How does a helical binder grip a surface made of strands and loops? The target, a DUF3892 domain-containing protein from the Parcubacteria group, offers aromatic and aliphatic side chains mixed with charges and exposed backbone. A partner must cover the greasy parts while satisfying the polar ones.

Target sequence: MAVRITEIAPKITPRPENVVVAHSSIQNFKWVNEQTLQTGVSSLPVMFDWIVNKKGQAFVKIGNNLPVPVFGTVAPTGQQYLRCLRNSSWSDELLELPLIIS

Starting binder, 76 residues: GLSEEEKLEELRNKIWDVFYEVARALEASGEESAEDGLSSELSAAADQLFELYFSGAPYETLEEAYKKYQELKAAA

This is the structural model for those sequences.
Amino acid sequence: MAVRITEIAPKITPRPENVVVAHSSIQNFKWVNEQTLQTGVSSLPVMFDWIVNKKGQAFVKIGNNLPVPVFGTVAPTGQQYLRCLRNSSWSDELLELPLIIS
Amino acid sequence: GLSEEEKLEELRNKIWDVFYEVARALEASGEESAEDGLSSELSAAADQLFELYFSGAPYETLEEAYKKYQELKAAA
């Protein structure tokens, strides 16, 4: 069972952020379950645990490009965050997603 | 015996394990690309598997690409 990540948010705060500067600044993810079409919003710690420890299958689709899977990584500071994987390389498709509005 | 649907789902999960392996190698190396963590042949096989999977290739094509990846991995 795979989910498609469709929107991102940099913080849970009520103040809207009009810029997502880096993957490590993404704090929330909106997703769609590809089988059931159920939607949800999950925090970074929840998504990271599901993908990394429970082998959750998540991907991003930008326009007409092939979907790309999402995996967890750790910054030199020890901060856990998510990135896409394309051509055996980290890639930045998460930053192309629209912001969660609300 | 597994049904055709069960065989496809099992193969898809095995392919996701390959994607996970590449991600773990990148995380462990700290590099942006897996060239230091995988041989160039193994990396190319993983990339082909990625493209076939997400483009919706049929079972036999996916199975052949998966087996090629596993053969290269075993030889490394």

All structures and binding outcomes here are computed predictions, and none comes from an assay. Each round makes replacements in the binder and is compared with the working design, the best so far.

Problem: Is D17->E, in helix 1, harmful or helpful to the complex?

Solution: Neither; it is predicted to be roughly neutral. The longer acid keeps the salt bridge to target K55 and also rests against it, to no evident benefit. D17 stays.

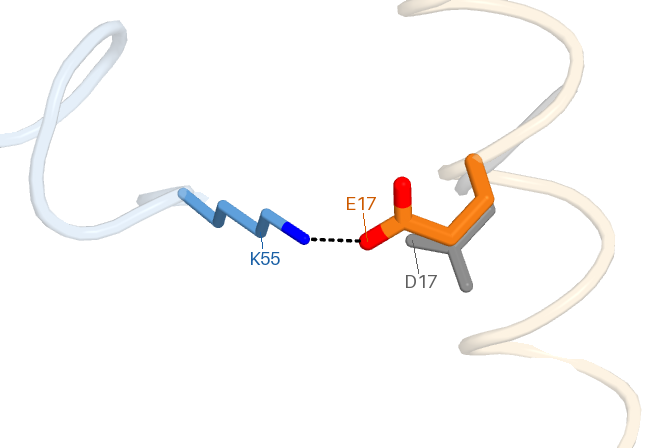
D17->E beside target K55, with the old side chain gray, the new one orange and the target blue. In every panel, a dashed line is a polar contact in that particular model; only those that persist from model to model count as bonds in the text.

Problem: Do Y20->H in helix 1 and D47->N in helix 2 strengthen, weaken or preserve binding?

Solution: They preserve it, by this estimate. Histidine still offers a ring to target F71, and asparagine keeps aspartate's hydrogen bonds to target S88. Neither is adopted.

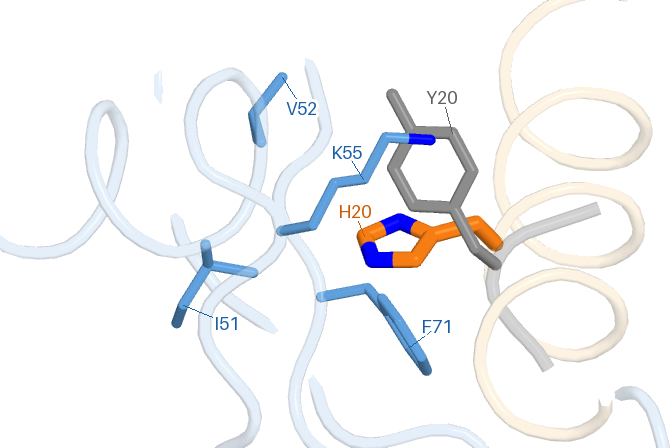
Y20->H with target I51, V52, K55 and F71.

Problem: Might the F54->W variant bind more poorly?

Solution: No; predicted binding is similar. Either ring on helix 2 covers target F59, P67 and P69, so the extra bulk finds no new partner. F54 stays.

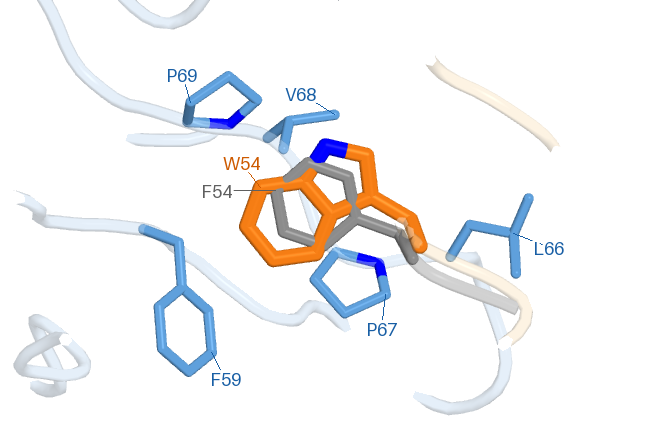
F54->W with target F59, P67 and P69.

Problem: Does F50->M, in helix 2, harm or help the complex?

Solution: It helps, in the model, and enters the working design. Both side chains touch target P69 and L85, so the contacts leave the gain unexplained. Flexible methionine may fit more comfortably than a rigid ring.

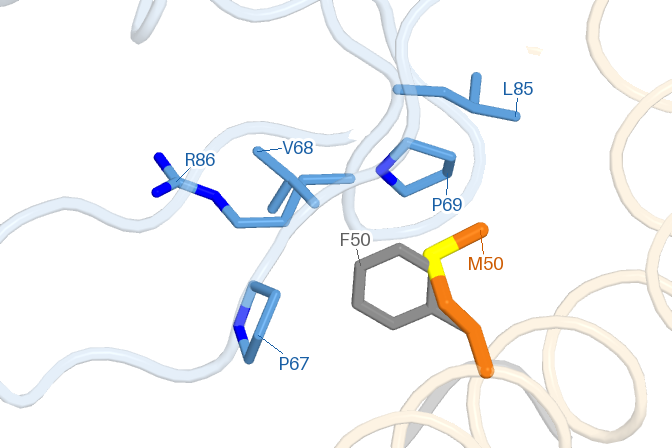
F50->M with target P69, L85 and R86.

Problem: What is your estimate for L26->V in helix 1 with S43->T in helix 2?

Solution: Predicted binding is preserved. The shorter valine loses target S89 but still reaches W90, while threonine, like serine, only grazes target S88. Neither is kept.

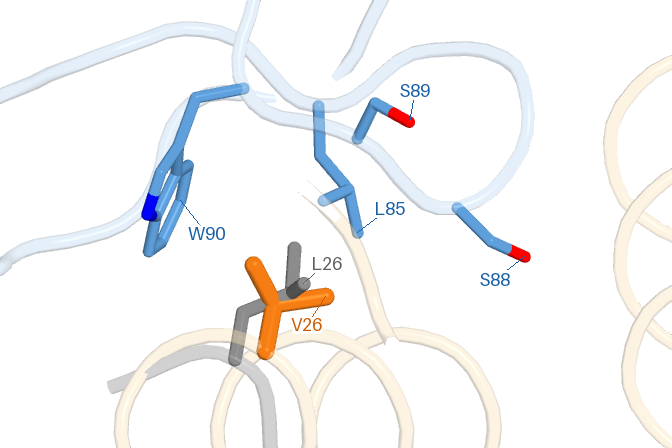
L26->V with target L85, S88, S89 and W90.

Problem: Might A23->S in helix 1 with A46->R in helix 2 bind more poorly?

Solution: No; the pair is expected to bind better, and both join the working design. Serine keeps alanine's contacts with target F71 and W90. Arginine hydrogen-bonds to target S88, which alanine hardly reached. Binder R24 also gains a bond to the target's G72 backbone, though binder D47 loses one to the S88 backbone. This round alone cannot divide the credit.

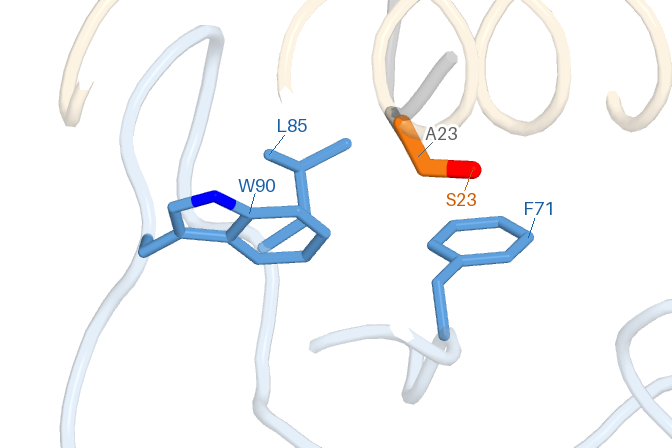
A23->S with target F71, L85 and W90.

Problem: Are W16->S and Y20->S, both in helix 1, harmful or helpful?

Solution: Very harmful, by prediction, and neither is kept. W16 lay against target Q57, P69 and F71. Y20 touched target V52, K55 and F71 and hydrogen-bonded to the V52 backbone. With serines, the model finds no reliable placement, probably because so much packing surface is gone.

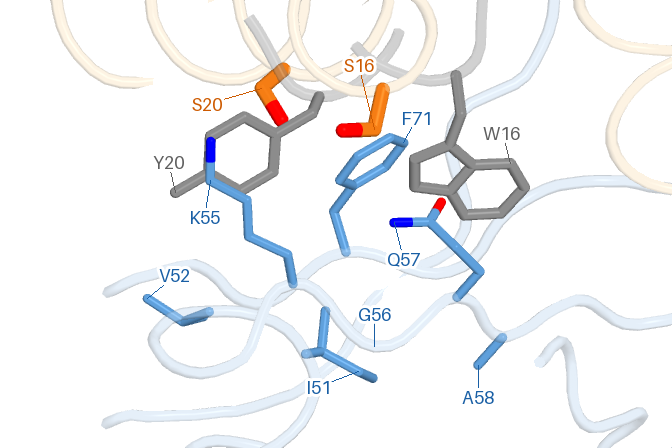
W16->S and Y20->S with target V52, K55, Q57 and F71.

Problem: Do S23->A and D47->N strengthen, weaken or preserve binding?

Solution: They preserve it, by this estimate. Alanine still meets target F71 and W90, and asparagine target N87, although binder R24 loses its backbone bond. The serine seems dispensable, which points to R46 as the source of the earlier gain. The working design stands.

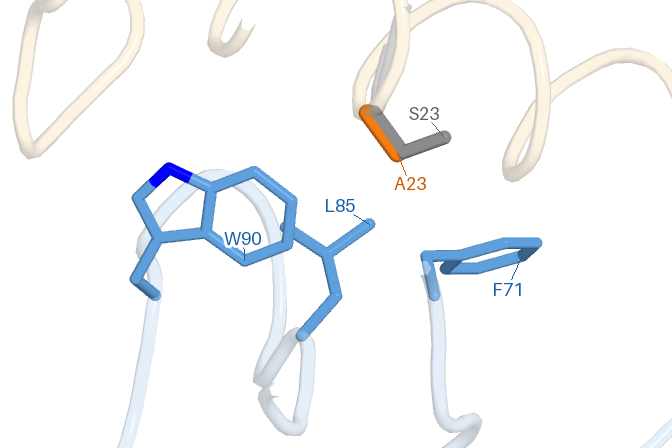
S23->A with target F71, L85 and W90.

Problem: Might D47->N alone bind more poorly?

Solution: No; similar binding is expected. Acid and amide both lean on target N87, so the charge appears unimportant. D47 stays.

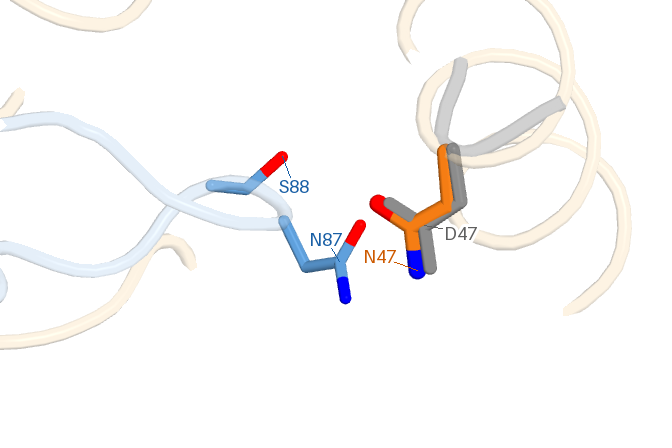
D47->N with target N87 and S88.

Problem: Is Y20->F harmful or helpful when paired with A34->L in the loop between the helices?

Solution: Neither; the prediction is roughly neutral. Phenylalanine loses the hydrogen bond to target V52 but keeps tyrosine's packing, suggesting that the ring matters more than the hydroxyl. Leucine retains the backbone bond to target S88 and adds packing there. Neither carries forward.

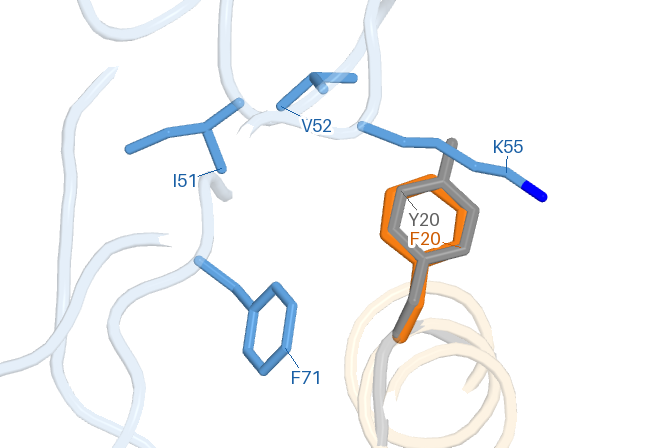
Y20->F with target I51, V52, K55 and F71.

Problem: What would you estimate for S23->L?

Solution: It greatly weakens predicted binding, and S23 stays. Leucine still touches target F71 and W90, but binder Y20 shifts from target V52 to the I51 backbone, and binder R24 loses target G72. The larger side chain probably pushes helix 1 out of position.

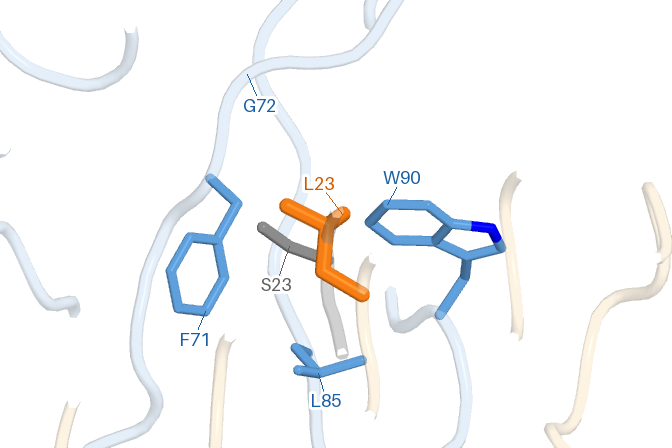
S23->L with target F71, G72, L85 and W90.

Problem: Might the S23->Q variant bind more poorly?

Solution: Yes, far poorer binding is expected, so it is dropped. Glutamine adds a hydrogen bond to the target's G72 backbone, yet binder Y20 and R24 are disturbed as with leucine. Since alanine and serine both fit, the limit appears to be size, whatever the polarity.

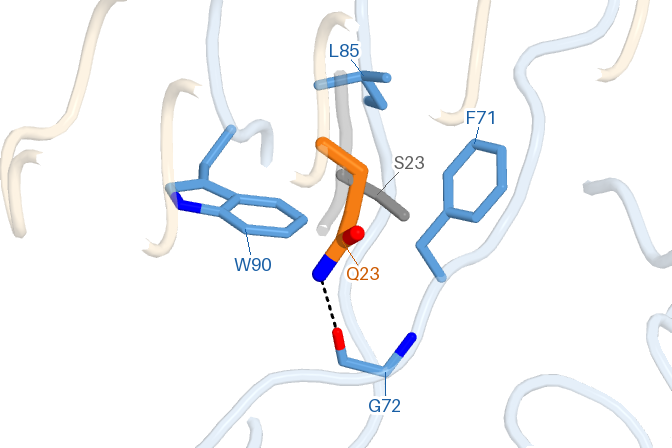
S23->Q with target F71, G72, L85 and W90.

Problem: Do L26->I and the loop replacement E32->N harm or help?

Solution: They harm the modelled complex and are discarded. Isoleucine keeps target W90 and adds S88. Asparagine keeps the backbone bond to target W90 but turns the salt bridge with target R83 into a hydrogen bond, and binder S33 loses its bond to target S89. The lost charge is a plausible cause, though neither replacement is tested alone.

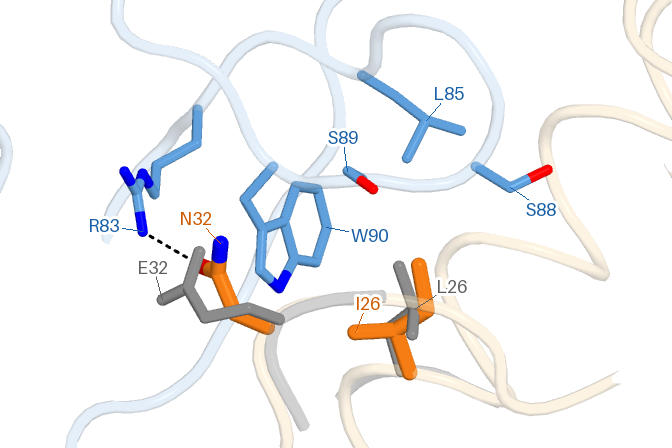
E32->N and L26->I with target R83, S88, S89 and W90.

Problem: Does E31->Q, in the loop, strengthen, weaken or preserve binding?

Solution: It preserves it, by this estimate. Both side chains merely brush target W90, so the charge has no apparent job at the interface. E31 stays.

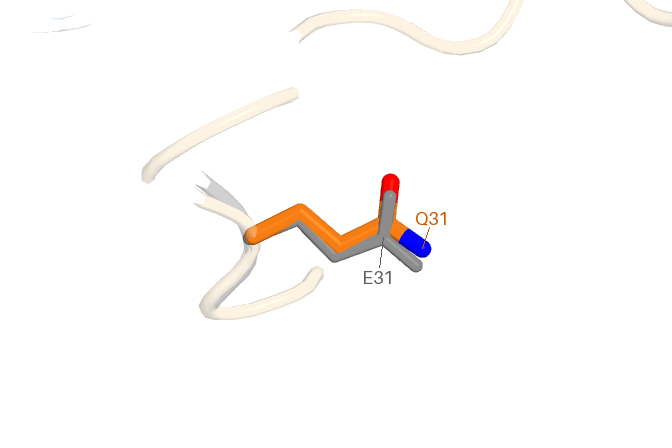
E31->Q, with no target residue near enough to draw.

Problem: Might A28->E, in helix 1, bind more poorly?

Solution: No; expected binding is similar. Neither residue makes lasting contact with the target. A28 stays.

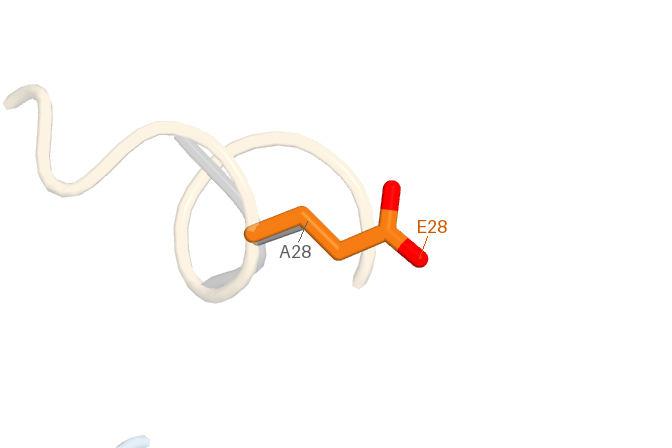
A28->E, with no target residue close enough to show.

Problem: Are W16->Q in helix 1 and S55->Q in helix 2 harmful or helpful?

Solution: Severely harmful, in the model, and both are dropped. The binder again has no reliable placement. S55 only skimmed target L66, whereas W16 covered target Q57, P69 and F71. Losing tryptophan is the likelier cause, though it is never replaced alone.

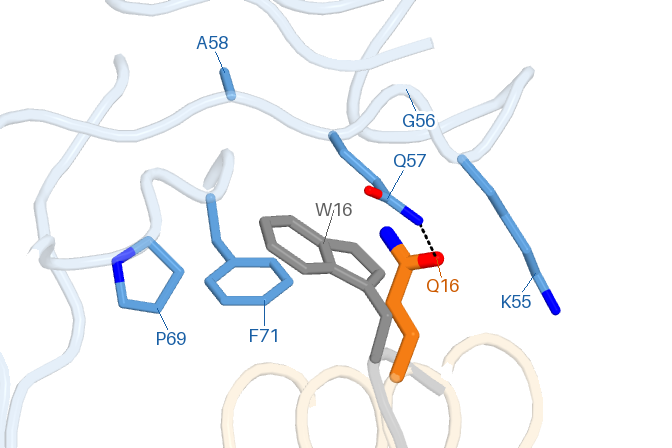
W16->Q with target K55, Q57, P69 and F71.

Problem: What is your estimate for L26->Y?

Solution: It sharply weakens predicted binding, so L26 stays. Tyrosine reaches beyond target W90 to L85 and S88, hydrogen-bonding to the S88 backbone. Meanwhile binder V22 loses target S88, binder S23 loses W90, and binder S33 loses its bond to S89. The ring probably crowds its neighbours, costing more than it gains.

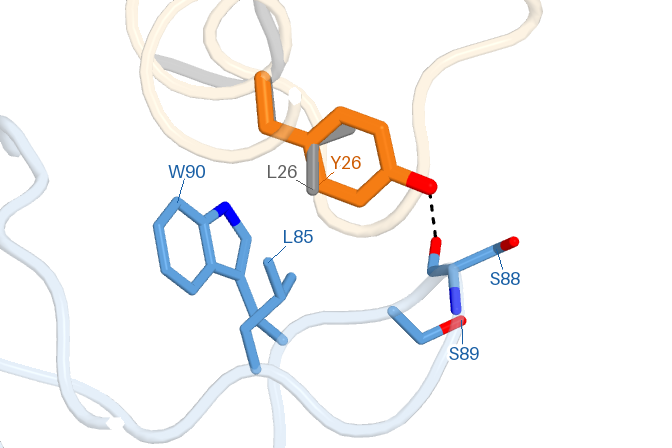
L26->Y with target L85, S88, S89 and W90.

Problem: Might the E31->A variant bind more poorly?

Solution: No; similar binding is predicted. Alanine, like glutamate, scarcely meets target W90, so side-chain length seems to matter as little as charge here. E31 stays.

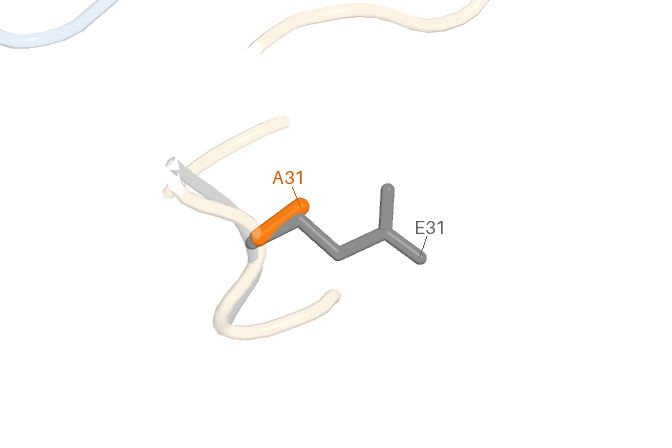
E31->A, with no target residue within drawing range.

The best design overall carries F50->M, A23->S and A46->R. It is predicted to bind far better than the start, with a confidently modelled interface.

Final binder: GLSEEEKLEELRNKIWDVFYEVSRALEASGEESAEDGLSSELSAARDQLMELYFSGAPYETLEEAYKKYQELKAAA

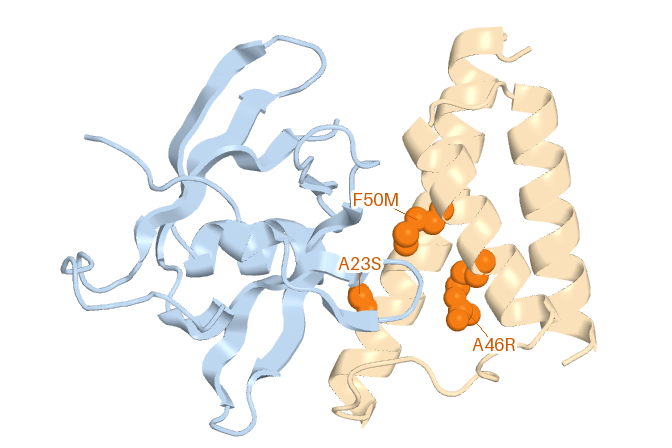
The final complex, with the target pale blue, the binder pale orange and the replaced side chains as orange spheres.

So what does this target want? The predictions favor rings at binder positions 16 and 20, spread over the target surface around F71, and an aromatic at 54 against target F59, P67 and P69. They prefer methionine to phenylalanine at 50, beside target P69. Position 23 should stay small against target F71 and W90, with a modest aliphatic at 26 beside W90.

Among polar contacts, they favor the binder loop's backbone bonds to target S88 and W90 and, less certainly, arginine at 46 reaching target S88 and glutamate at 32 paired with target R83. Binder positions 28 and 31 look tolerant. What they discourage is stripping the rings from helix 1 or adding bulk at 23 or 26, even when the larger side chain brings a new hydrogen bond.